Side-chain substitutions in a minibinder against a heme-binding protein

The starting design was a helical minibinder of 68 residues: SEVDELKRKMEKLMKNPTEENLQEVVDTVKEKDLKVAFRLLAFDFFKKYPDSESGKTLFKLYKEALSD

Its target was a heme-binding protein, represented by a sequence that may be a single domain: MLVFNKYVQRSKYSRSQRMSVISLSEAQHVIDAGLAQADSAGVLLSISVVDPRGDLIAMARTDGALWRTPPLSRGKALASACFGRSSGEMTDNSQAPFMRALMEQLDGNFIPGQGALPIFRDGVLVGAAGGSGGTSQEDEDAVRAGIESAGLSATA

Structure prediction before any mutation:
Amino acid sequence: MLVFNKYVQRSKYSRSQRMSVISLSEAQHVIDAGLAQADSAGVLLSISVVDPRGDLIAMARTDGALWRTPPLSRGKALASACFGRSSGEMTDNSQAPFMRALMEQLDGNFIPGQGALPIFRDGVLVGAAGGSGGTSQEDEDAVRAGIESAGLSATA
Amino acid sequence: SEVDELKRKMEKLMKNPTEENLQEVVDTVKEKDLKVAFRLLAFDFFKKYPDSESGKTLFKLYKEALSD
């Protein structure tokens, strides 16, 4: 029976690995708090949260945010996860040969520009969050507010 | 420290980009669980070594050191 085989397939992640990746519940908290801060500032955003590999965990677009903001928010989050740094630090170096090679490998889903921050728990990179729809600083501010509201850190 | 050791091995690789030196960095990252430190250093290193050949070396290292 398929049900029995499914029941035998337990979680493949150790306790340490689960603590090393931001959970869906935490990602949703980051998004909700970040969008609430953006709303209070009159800014329409999308926010994406990715794991340390850059794989999408969750994304939300505020009503009225433009259609391109979800993929931009995800691409900035990916960039931040790649280096464990603000994606804003990558703006001046986007043409470096290493950065171009990375962008080509990632099929243009890598967006090196301000608006995303890494997410750390106790010095461990557990993911990244990116925003899009305001100014670059407004995007970053919303993401920072979301991360801090979830009890996580945007620095290692 | 282990981070200083990783940095020295990365410098050695950049100055002499052999497969042996590349594997030494990869092994250090994985055996000592230094993936966070490595991501931070990789950013610093691509800025320090902006030429095309160094970029190819760093990209190969990046892929191998962070692979599962």
């Amino acid at each position: 029976m398929l049900v029995f085989n499914k029941y035998v397939q337990r979680s493949k992640y150790s306790r340490s690995q689960r603590m090393s990746v931001i959970s869906l519940s935490e990602a949703q908290h980051v998004i909700d708090a970040g969008l609430a801060q953006a709303d209070s500032a009159g800014v329409l955003l999308s926010i994406s949260v990715v794991d340390p590999r850059g794989d999408l965990i969750a994304m939300a677009r505020t009503d009225g945010a433009l259609w391109r903001t979800p993929p931009l928010s995800r691409g900035k989050a990916l960039a931040s996860a790649c280096f464990g740094r603000s994606s804003g630090e990558m703006t001046d170096n986007s043409q470096a040969p290493f950065m171009r090679a990375l962008m080509e490998q990632l099929d243009g889903n890598f967006i090196p520009g301000q608006g995303a921050l890494p997410i750390f728990r106790d010095g461990v990179l557990v993911g990244a969050a990116g925003g899009s729809g305001g100014t670059s600083q407004e995007d970053e501010d919303a993401v920072r507010a979301g991360i801090e509201s979830a009890g996580l850190s945007a620095t290692a | 420290s282990e981070v200083d050791e990783l940095k020295r091995k990365m410098e050695k690789l950049m100055k002499n980009p052999t497969e042996e030196n590349l594997q030494e960095v990869v092994d250090t990252v994985k055996e000592k669980d230094l993936k966070v430190a490595f991501r931070l250093l990789a950013f610093d290193f691509f800025k320090k070594y902006p030429d095309s050949e160094s970029g190819k070396t760093l990209f190969k290292l990046y892929k191998e050191a962070l692979s599962d």

All structures and effects described here were predicted rather than measured, and real binding may differ.

The binder met the target with its third and fourth helices. On helix 3, V36 lay by target L125, R39 reached the target backbone, and L40 and D44 engaged target R85. Binder F43, F46 and K47 continued across a surface that included target F83, M90 and N93. From helix 4, L58, F59 and Y62 gathered around target F98. Each round altered the current lead, the best design up to that point.

Round 1. Binding under D44->L with D51->H was predicted to be severely impaired. Binder D44 had formed a salt bridge with target R85, while D51, in a loop, only grazed target P97. The variant could not be placed reliably on the target. Leucine cannot pair with arginine's charge, which may have mattered, but the two substitutions could not be judged separately.

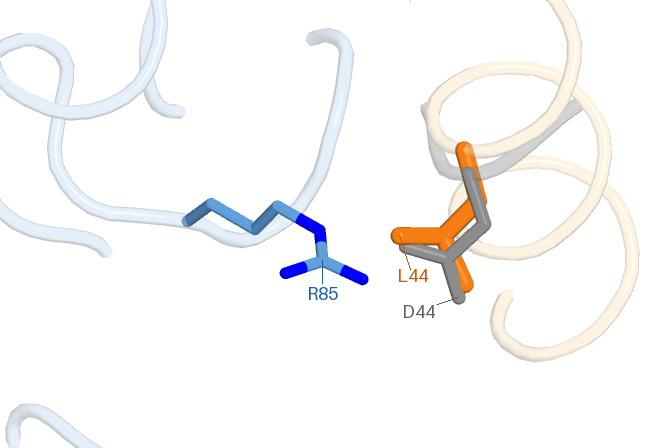
D44->L overlaid on the earlier pose, with the old side chain in gray, the new one in orange and target R85 in blue. Dashes in these pictures mark polar contacts in a single prediction; the discussion ignores those that don't recur across predictions.

Round 2. Together, F59->L and Y62->R pushed predicted binding sharply downward. Binder F59 had rested against target F98, A101, L102 and Q105, while Y62 touched target C82, F98 and L102 and hydrogen-bonded to the C82 backbone. No dependable arrangement emerged for the variant. Removing two aromatic rings and adding a charge probably suited this largely nonpolar patch poorly.

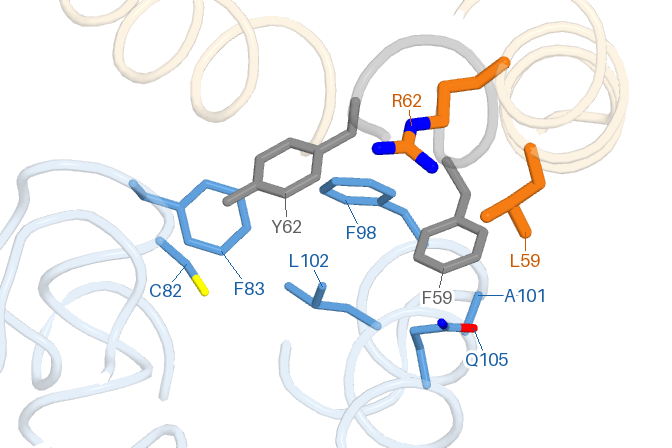
F59->L and Y62->R overlaid on the earlier pose, with target C82, F83, F98, A101, L102 and Q105.

Round 3. For R39->V, the computed verdict was strongly detrimental. Binder R39 had hydrogen-bonded to the backbone of target P52, A81 and C82 while lying against C82, F83 and L125. Valine has neither the reach nor the side-chain donors for such bonds, a likely reason that the binder's position became uncertain.

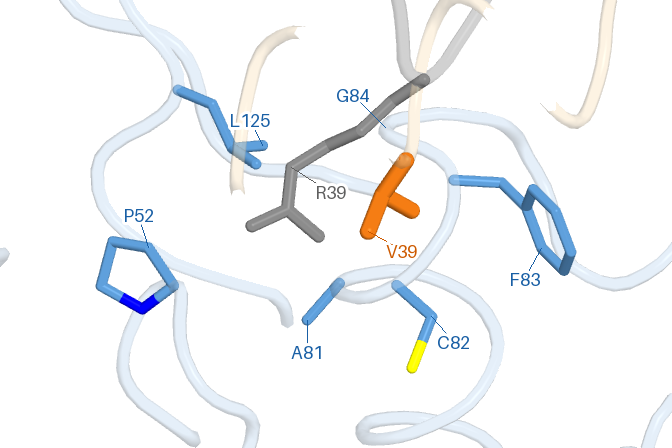
R39->V with target P52, A81, C82, F83, G84 and L125.

Round 4. Modeling suggested that, upon Y62->A, the binder lost much of its affinity for the target. Alanine removed both the ring that met target F98 and L102 and the hydroxyl able to bond to the C82 backbone, and no convincing complex remained. Keeping binder F59 was thus not enough, although the roles of ring and hydroxyl stayed unresolved.

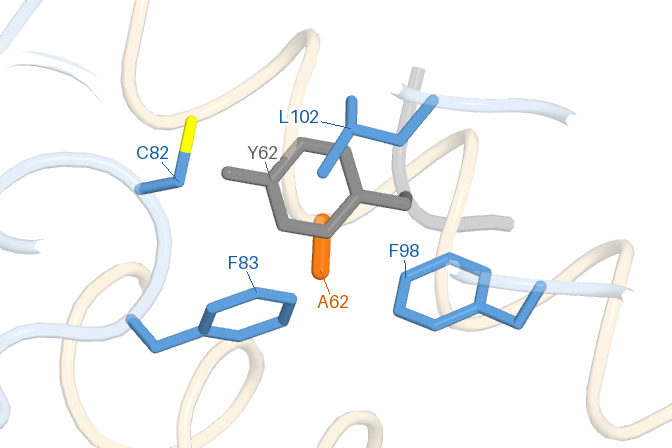
Y62->A superimposed on the earlier pose, with target C82, F83, F98 and L102.

Round 5. The F43->E substitution badly compromised predicted affinity. On helix 3, F43 had fitted against target F83, R85, E89 and M90, whereas the variant had no well-defined placement. Glutamate might in principle pair with R85, but it gave up a broad nonpolar face and would bring like charge near E89, which presumably outweighed any attraction.

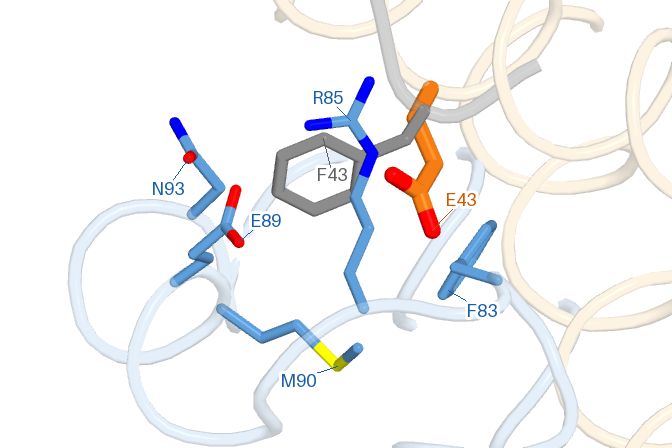
F43->E superimposed on the earlier pose, with target F83, R85, E89, M90 and N93.

Round 6. In silico, D51->L lowered affinity, though less steeply than the preceding substitutions. This binder loop residue had only brushed target P97, yet the variant could not be positioned with confidence. So faint a contact did not explain the loss. The starting design remained the current lead.

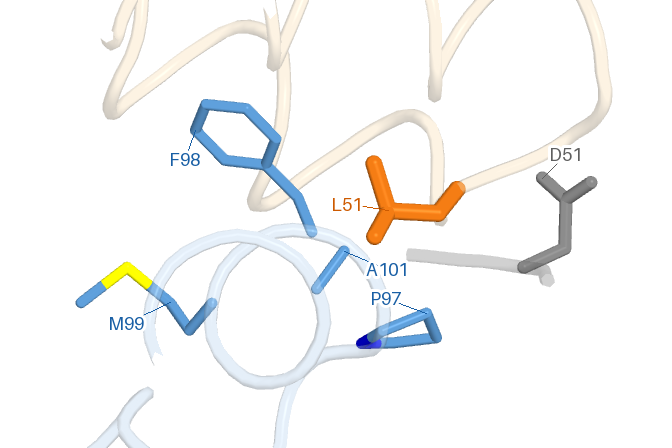
D51->L overlaid on the earlier pose, with target P97, F98, M99 and A101.

Round 7. Predicted binding under K63->N was improved. On helix 4, K63 had made no lasting contact with the target, whereas N63 hydrogen-bonded to target Q105. A short amide can both donate and accept hydrogen bonds and is less mobile than lysine, which may have favored the pairing. Although binder Y62 lost its packing against target C82, the variant became the current lead.

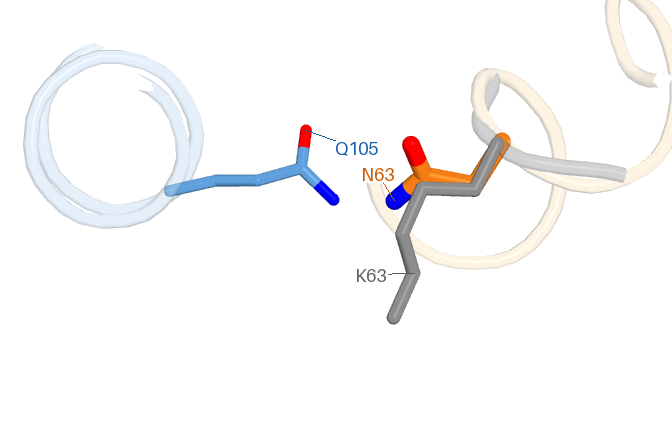
K63->N with target Q105.

Round 8. Combining L40->D with F43->V drove modeled binding far downward. Binder L40 had leaned on target R85 and bonded to it through its own backbone, while F43 covered the adjoining surface around target F83 and M90. The variant found no clear seat. A loss of nonpolar cover on successive turns of helix 3 was a plausible cause, though neither substitution was tested alone.

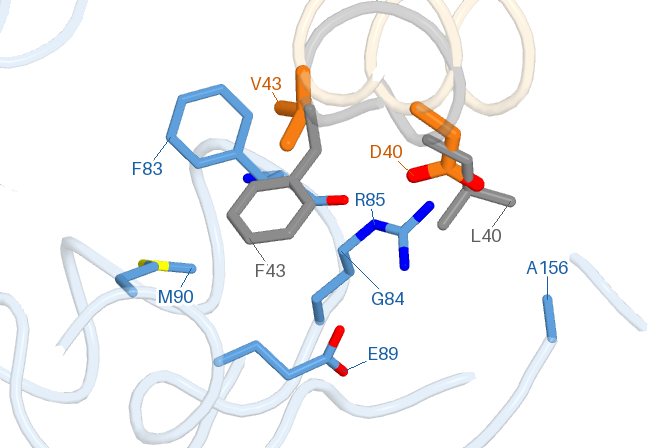
L40->D and F43->V overlaid on the earlier pose, with target F83, G84, R85, E89 and M90.

Round 9. The V36->T variant was judged highly beneficial in the prediction. Binder V36 had only skimmed target F120, G123, V124 and L125 in the current lead. T36 settled against F120 and V124 and hydrogen-bonded to the L125 backbone, while binder L40 gained contact with target G84. Threonine keeps valine's branched shape but exchanges a methyl for a hydroxyl, which apparently suited a strand offering both nonpolar side chains and an available backbone group. T36 joined N63 in the current lead.

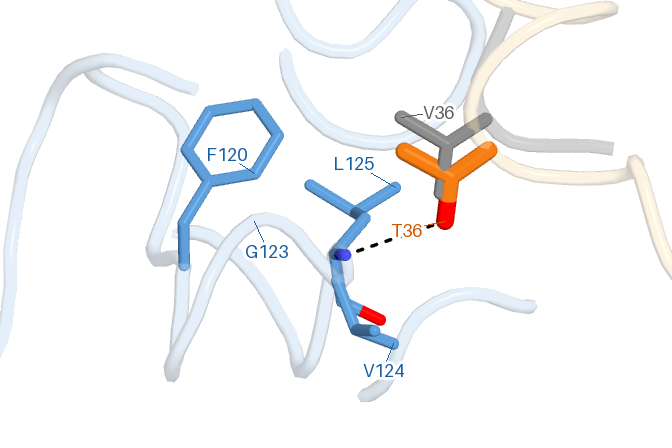
V36->T with target F120, G123, V124 and L125.

Round 10. Upon P50->W, modeling indicated a large loss of affinity. Binder P50, in the loop after helix 3, had made only glancing contact with target P97, and the variant yielded no trustworthy complex. Tryptophan may have been too bulky for this edge of the site.

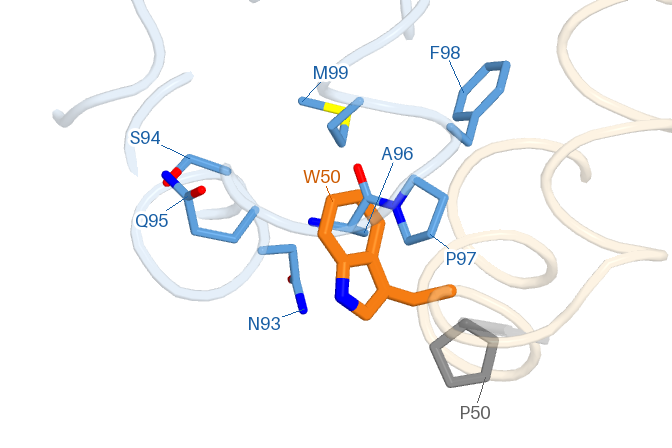
P50->W superimposed on the earlier pose, with target residues N93 through M99.

Round 11. The paired substitutions F43->Y and F59->L greatly compromised computed affinity. Binder Y43 kept target F83 and R85, hydrogen-bonded to the E89 backbone and touched M99, but no longer met M90. Binder L59 retained target F98 and L102 while losing A101 and Q105. Either the shifted ring or the shorter reach could have been responsible, and the added hydrogen bond did not rescue the pair.

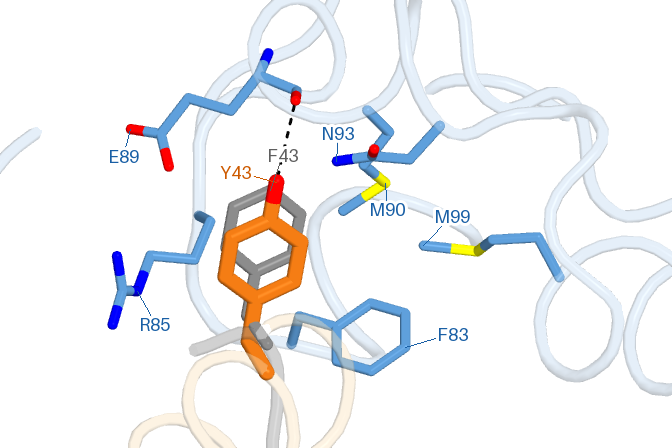
F43->Y with target F83, R85, E89, M90, N93 and M99.

Round 12. In silico, T36->Y with A42->I was expected to lower affinity markedly. Binder Y36 touched target F120 and L125 but lacked threonine's backbone hydrogen bond and V124 contact. On the same helix, I42 pressed against target F83 and F98, where alanine had scarcely reached F83. Meanwhile binder L40 lost target G84, and binder Y62 lost target F83. The larger side chains may have gained their contacts by displacing those of their neighbors.

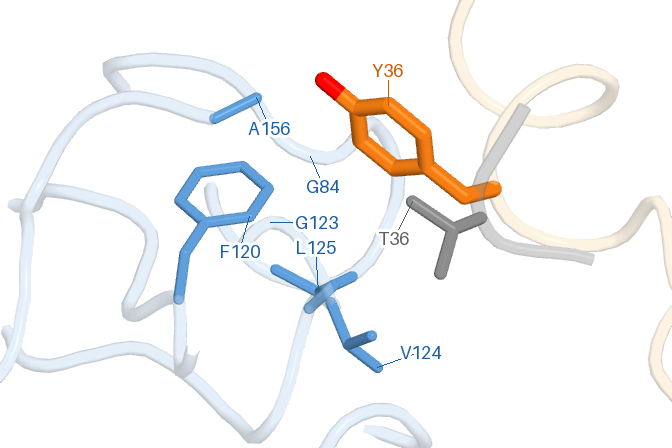
T36->Y with target G84, F120, G123, V124 and L125.

Round 13. Under L40->W with D51->I, modeled binding was heavily impaired. Binder L40 had sat against target G84, with its backbone bonded to R85, while D51 lay at the fringe of target P97. The variant's placement was unresolved. Tryptophan may have crowded the close approach to G84, but round 6 had shown that a nonpolar residue at binder position 51 could be costly by itself.

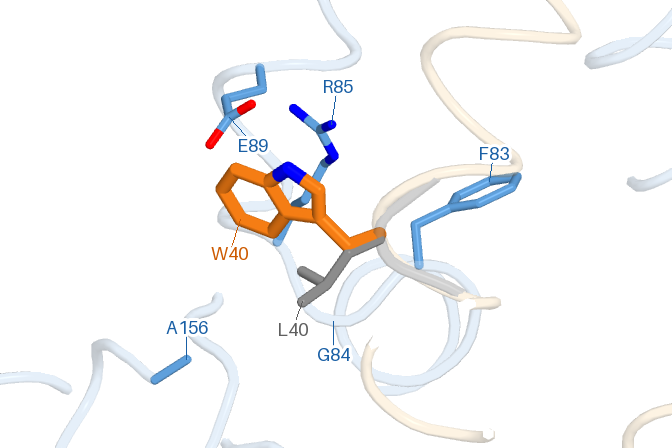
L40->W with target F83, G84, R85, E89 and A156.

Round 14. Put simply, R39->Y sent predicted binding steeply downward. No reliable complex was obtained. A tyrosine ring could conceivably lie against target F83, but its hydroxyl was unlikely to replace arginine's spread of hydrogen bonds to the backbone of target P52, A81 and C82.

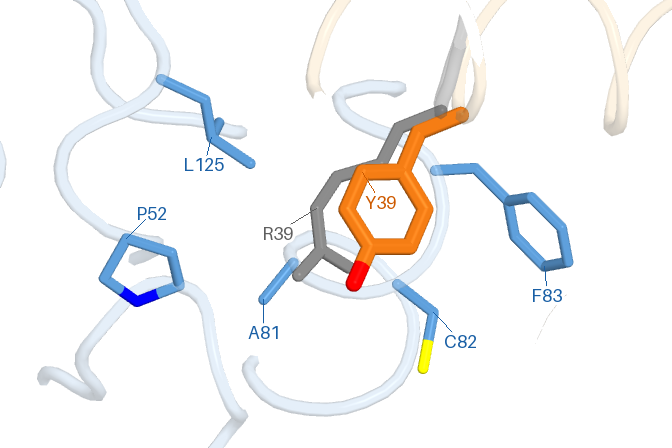
R39->Y overlaid on the earlier pose, with target P52, A81, C82, F83 and L125.

Round 15. For R39->Q with F43->H, the modeled verdict was highly detrimental. Glutamine can still donate hydrogen bonds but is shorter than the arginine that reached the target backbone, and histidine offers a smaller, more polar ring to target F83 and M90. Either shortfall might explain why the variant lacked a settled position.

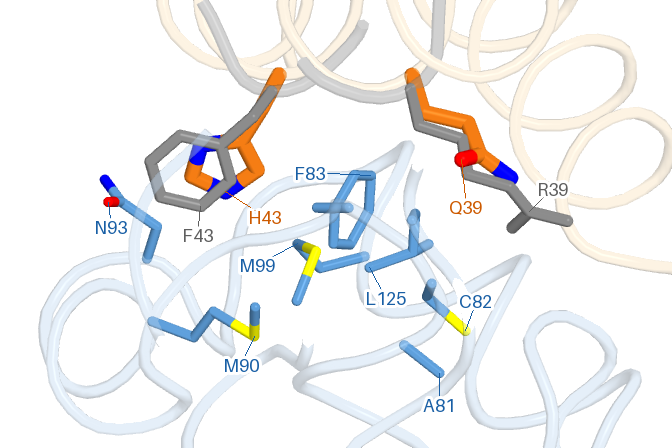
R39->Q and F43->H overlaid on the earlier pose, with target A81, C82, F83, M90, N93, M99 and L125.

Round 16. Modeling suggested that L58->I cost the binder a great deal of affinity. On helix 4, L58 had rested against target F98, but I58 made no persistent target contact, although binder Y62 regained its packing against target C82. Isoleucine has the same atoms as leucine but branches nearer the backbone, so the fit to F98 seemed to depend on shape as well as hydrophobicity.

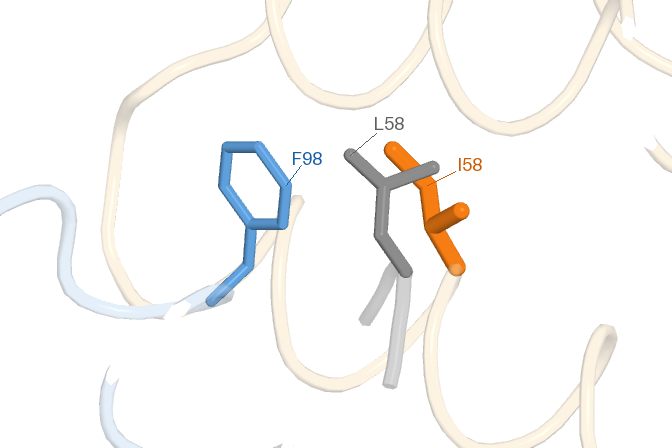
L58->I with target F98.

Round 17. The L40->P substitution seriously compromised expected affinity. Leucine had contacted target G84 and held a main-chain hydrogen bond to R85, and the variant could not be seated with any certainty. Proline lacks an amide hydrogen and tends to bend helices, so it may have distorted helix 3 directly beside binder R39.

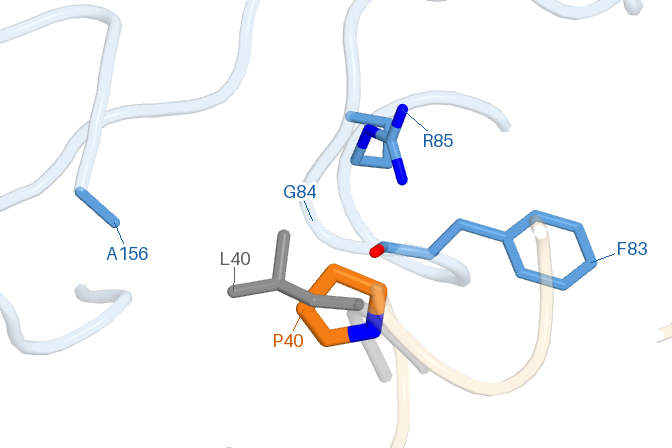
L40->P with target F83, G84, R85 and A156.

Round 18. In silico, R39->K with L58->R reduced affinity drastically. Lysine preserved the positive charge but not the flat guanidinium group suited to bridging the backbone of target P52, A81 and C82. Arginine at binder position 58 put a charge where leucine had met target F98. With no credible complex and two simultaneous changes, the cost of each remained unknown.

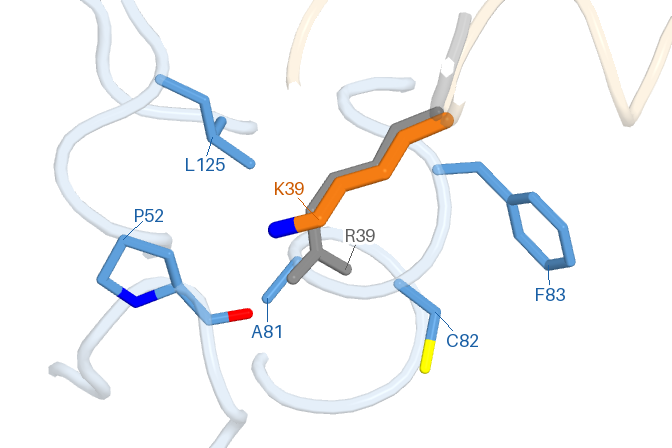
R39->K superimposed on the earlier pose, with target P52, A81, C82, F83 and L125.

Round 19. Binding under F46->S with P50->Q was predicted to be improved. On helix 3, F46 had touched target F83, N93, A96, F98 and M99. The much smaller S46 kept contact with F98 and hydrogen-bonded to N93. In the binder loop, Q50 lay against target A96, where proline had merely grazed P97, and binder Y62 again nestled against target C82. Polar side chains may have suited this rim of the site, or the loop may have settled differently without proline, but neither substitution could be credited alone. Both were carried forward.

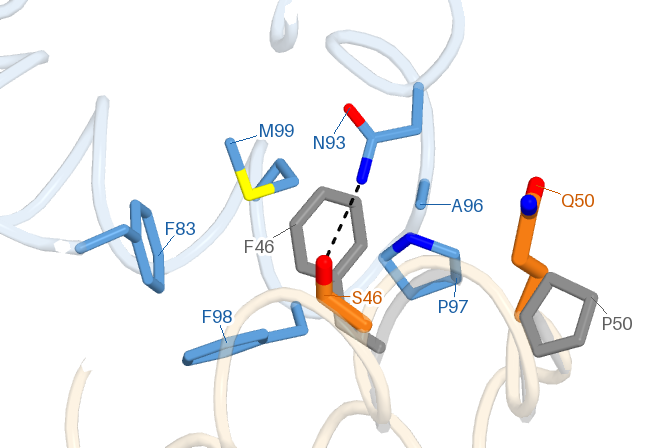
F46->S and P50->Q with target F83, N93, A96, P97, F98 and M99.

The best design overall combined V36->T, F46->S, P50->Q and K63->N: SEVDELKRKMEKLMKNPTEENLQEVVDTVKEKDLKTAFRLLAFDFSKKYQDSESGKTLFKLYNEALSD

It ranked far above the starting design in predicted binding. Its interface was modeled with confidence and also included a salt bridge between binder D68 and target R53.

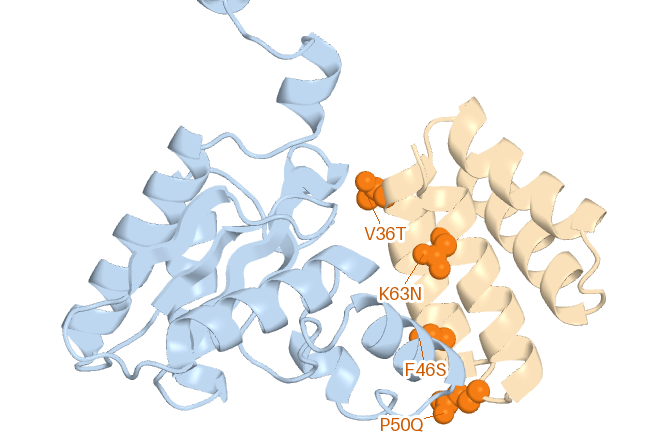
The whole final complex, with the target in pale blue, the binder in pale orange and the side chains that differ from the start as orange spheres.

For this target, the predictions favored a binder that satisfied backbone groups while covering the nonpolar surface around target F83 and F98. On helix 3, that meant arginine at position 39 to bond to the backbone of target P52, A81 and C82, leucine at 40 beside target G84, and phenylalanine at 43 against target F83 and M90. Binder D44 retained its salt bridge to target R85, though it was never varied alone. On helix 4, the preferred set was L58, F59 and Y62, with the evidence for F59 coming only from paired substitutions.

Around this core, the predictions favored modest polar side chains with a partner in reach: threonine at binder position 36 for the target L125 backbone, asparagine at 63 for target Q105, and, as a pair, serine at 46 and glutamine at 50 for target N93 and A96. They argued against replacing binder R39, shrinking or charging the aromatics at 43 and 62, moving the branch point at 58, or placing proline at 40. Tryptophan at 50 and leucine at 51 were also disfavored, as were the combinations that put large aromatic rings at 36 or 40.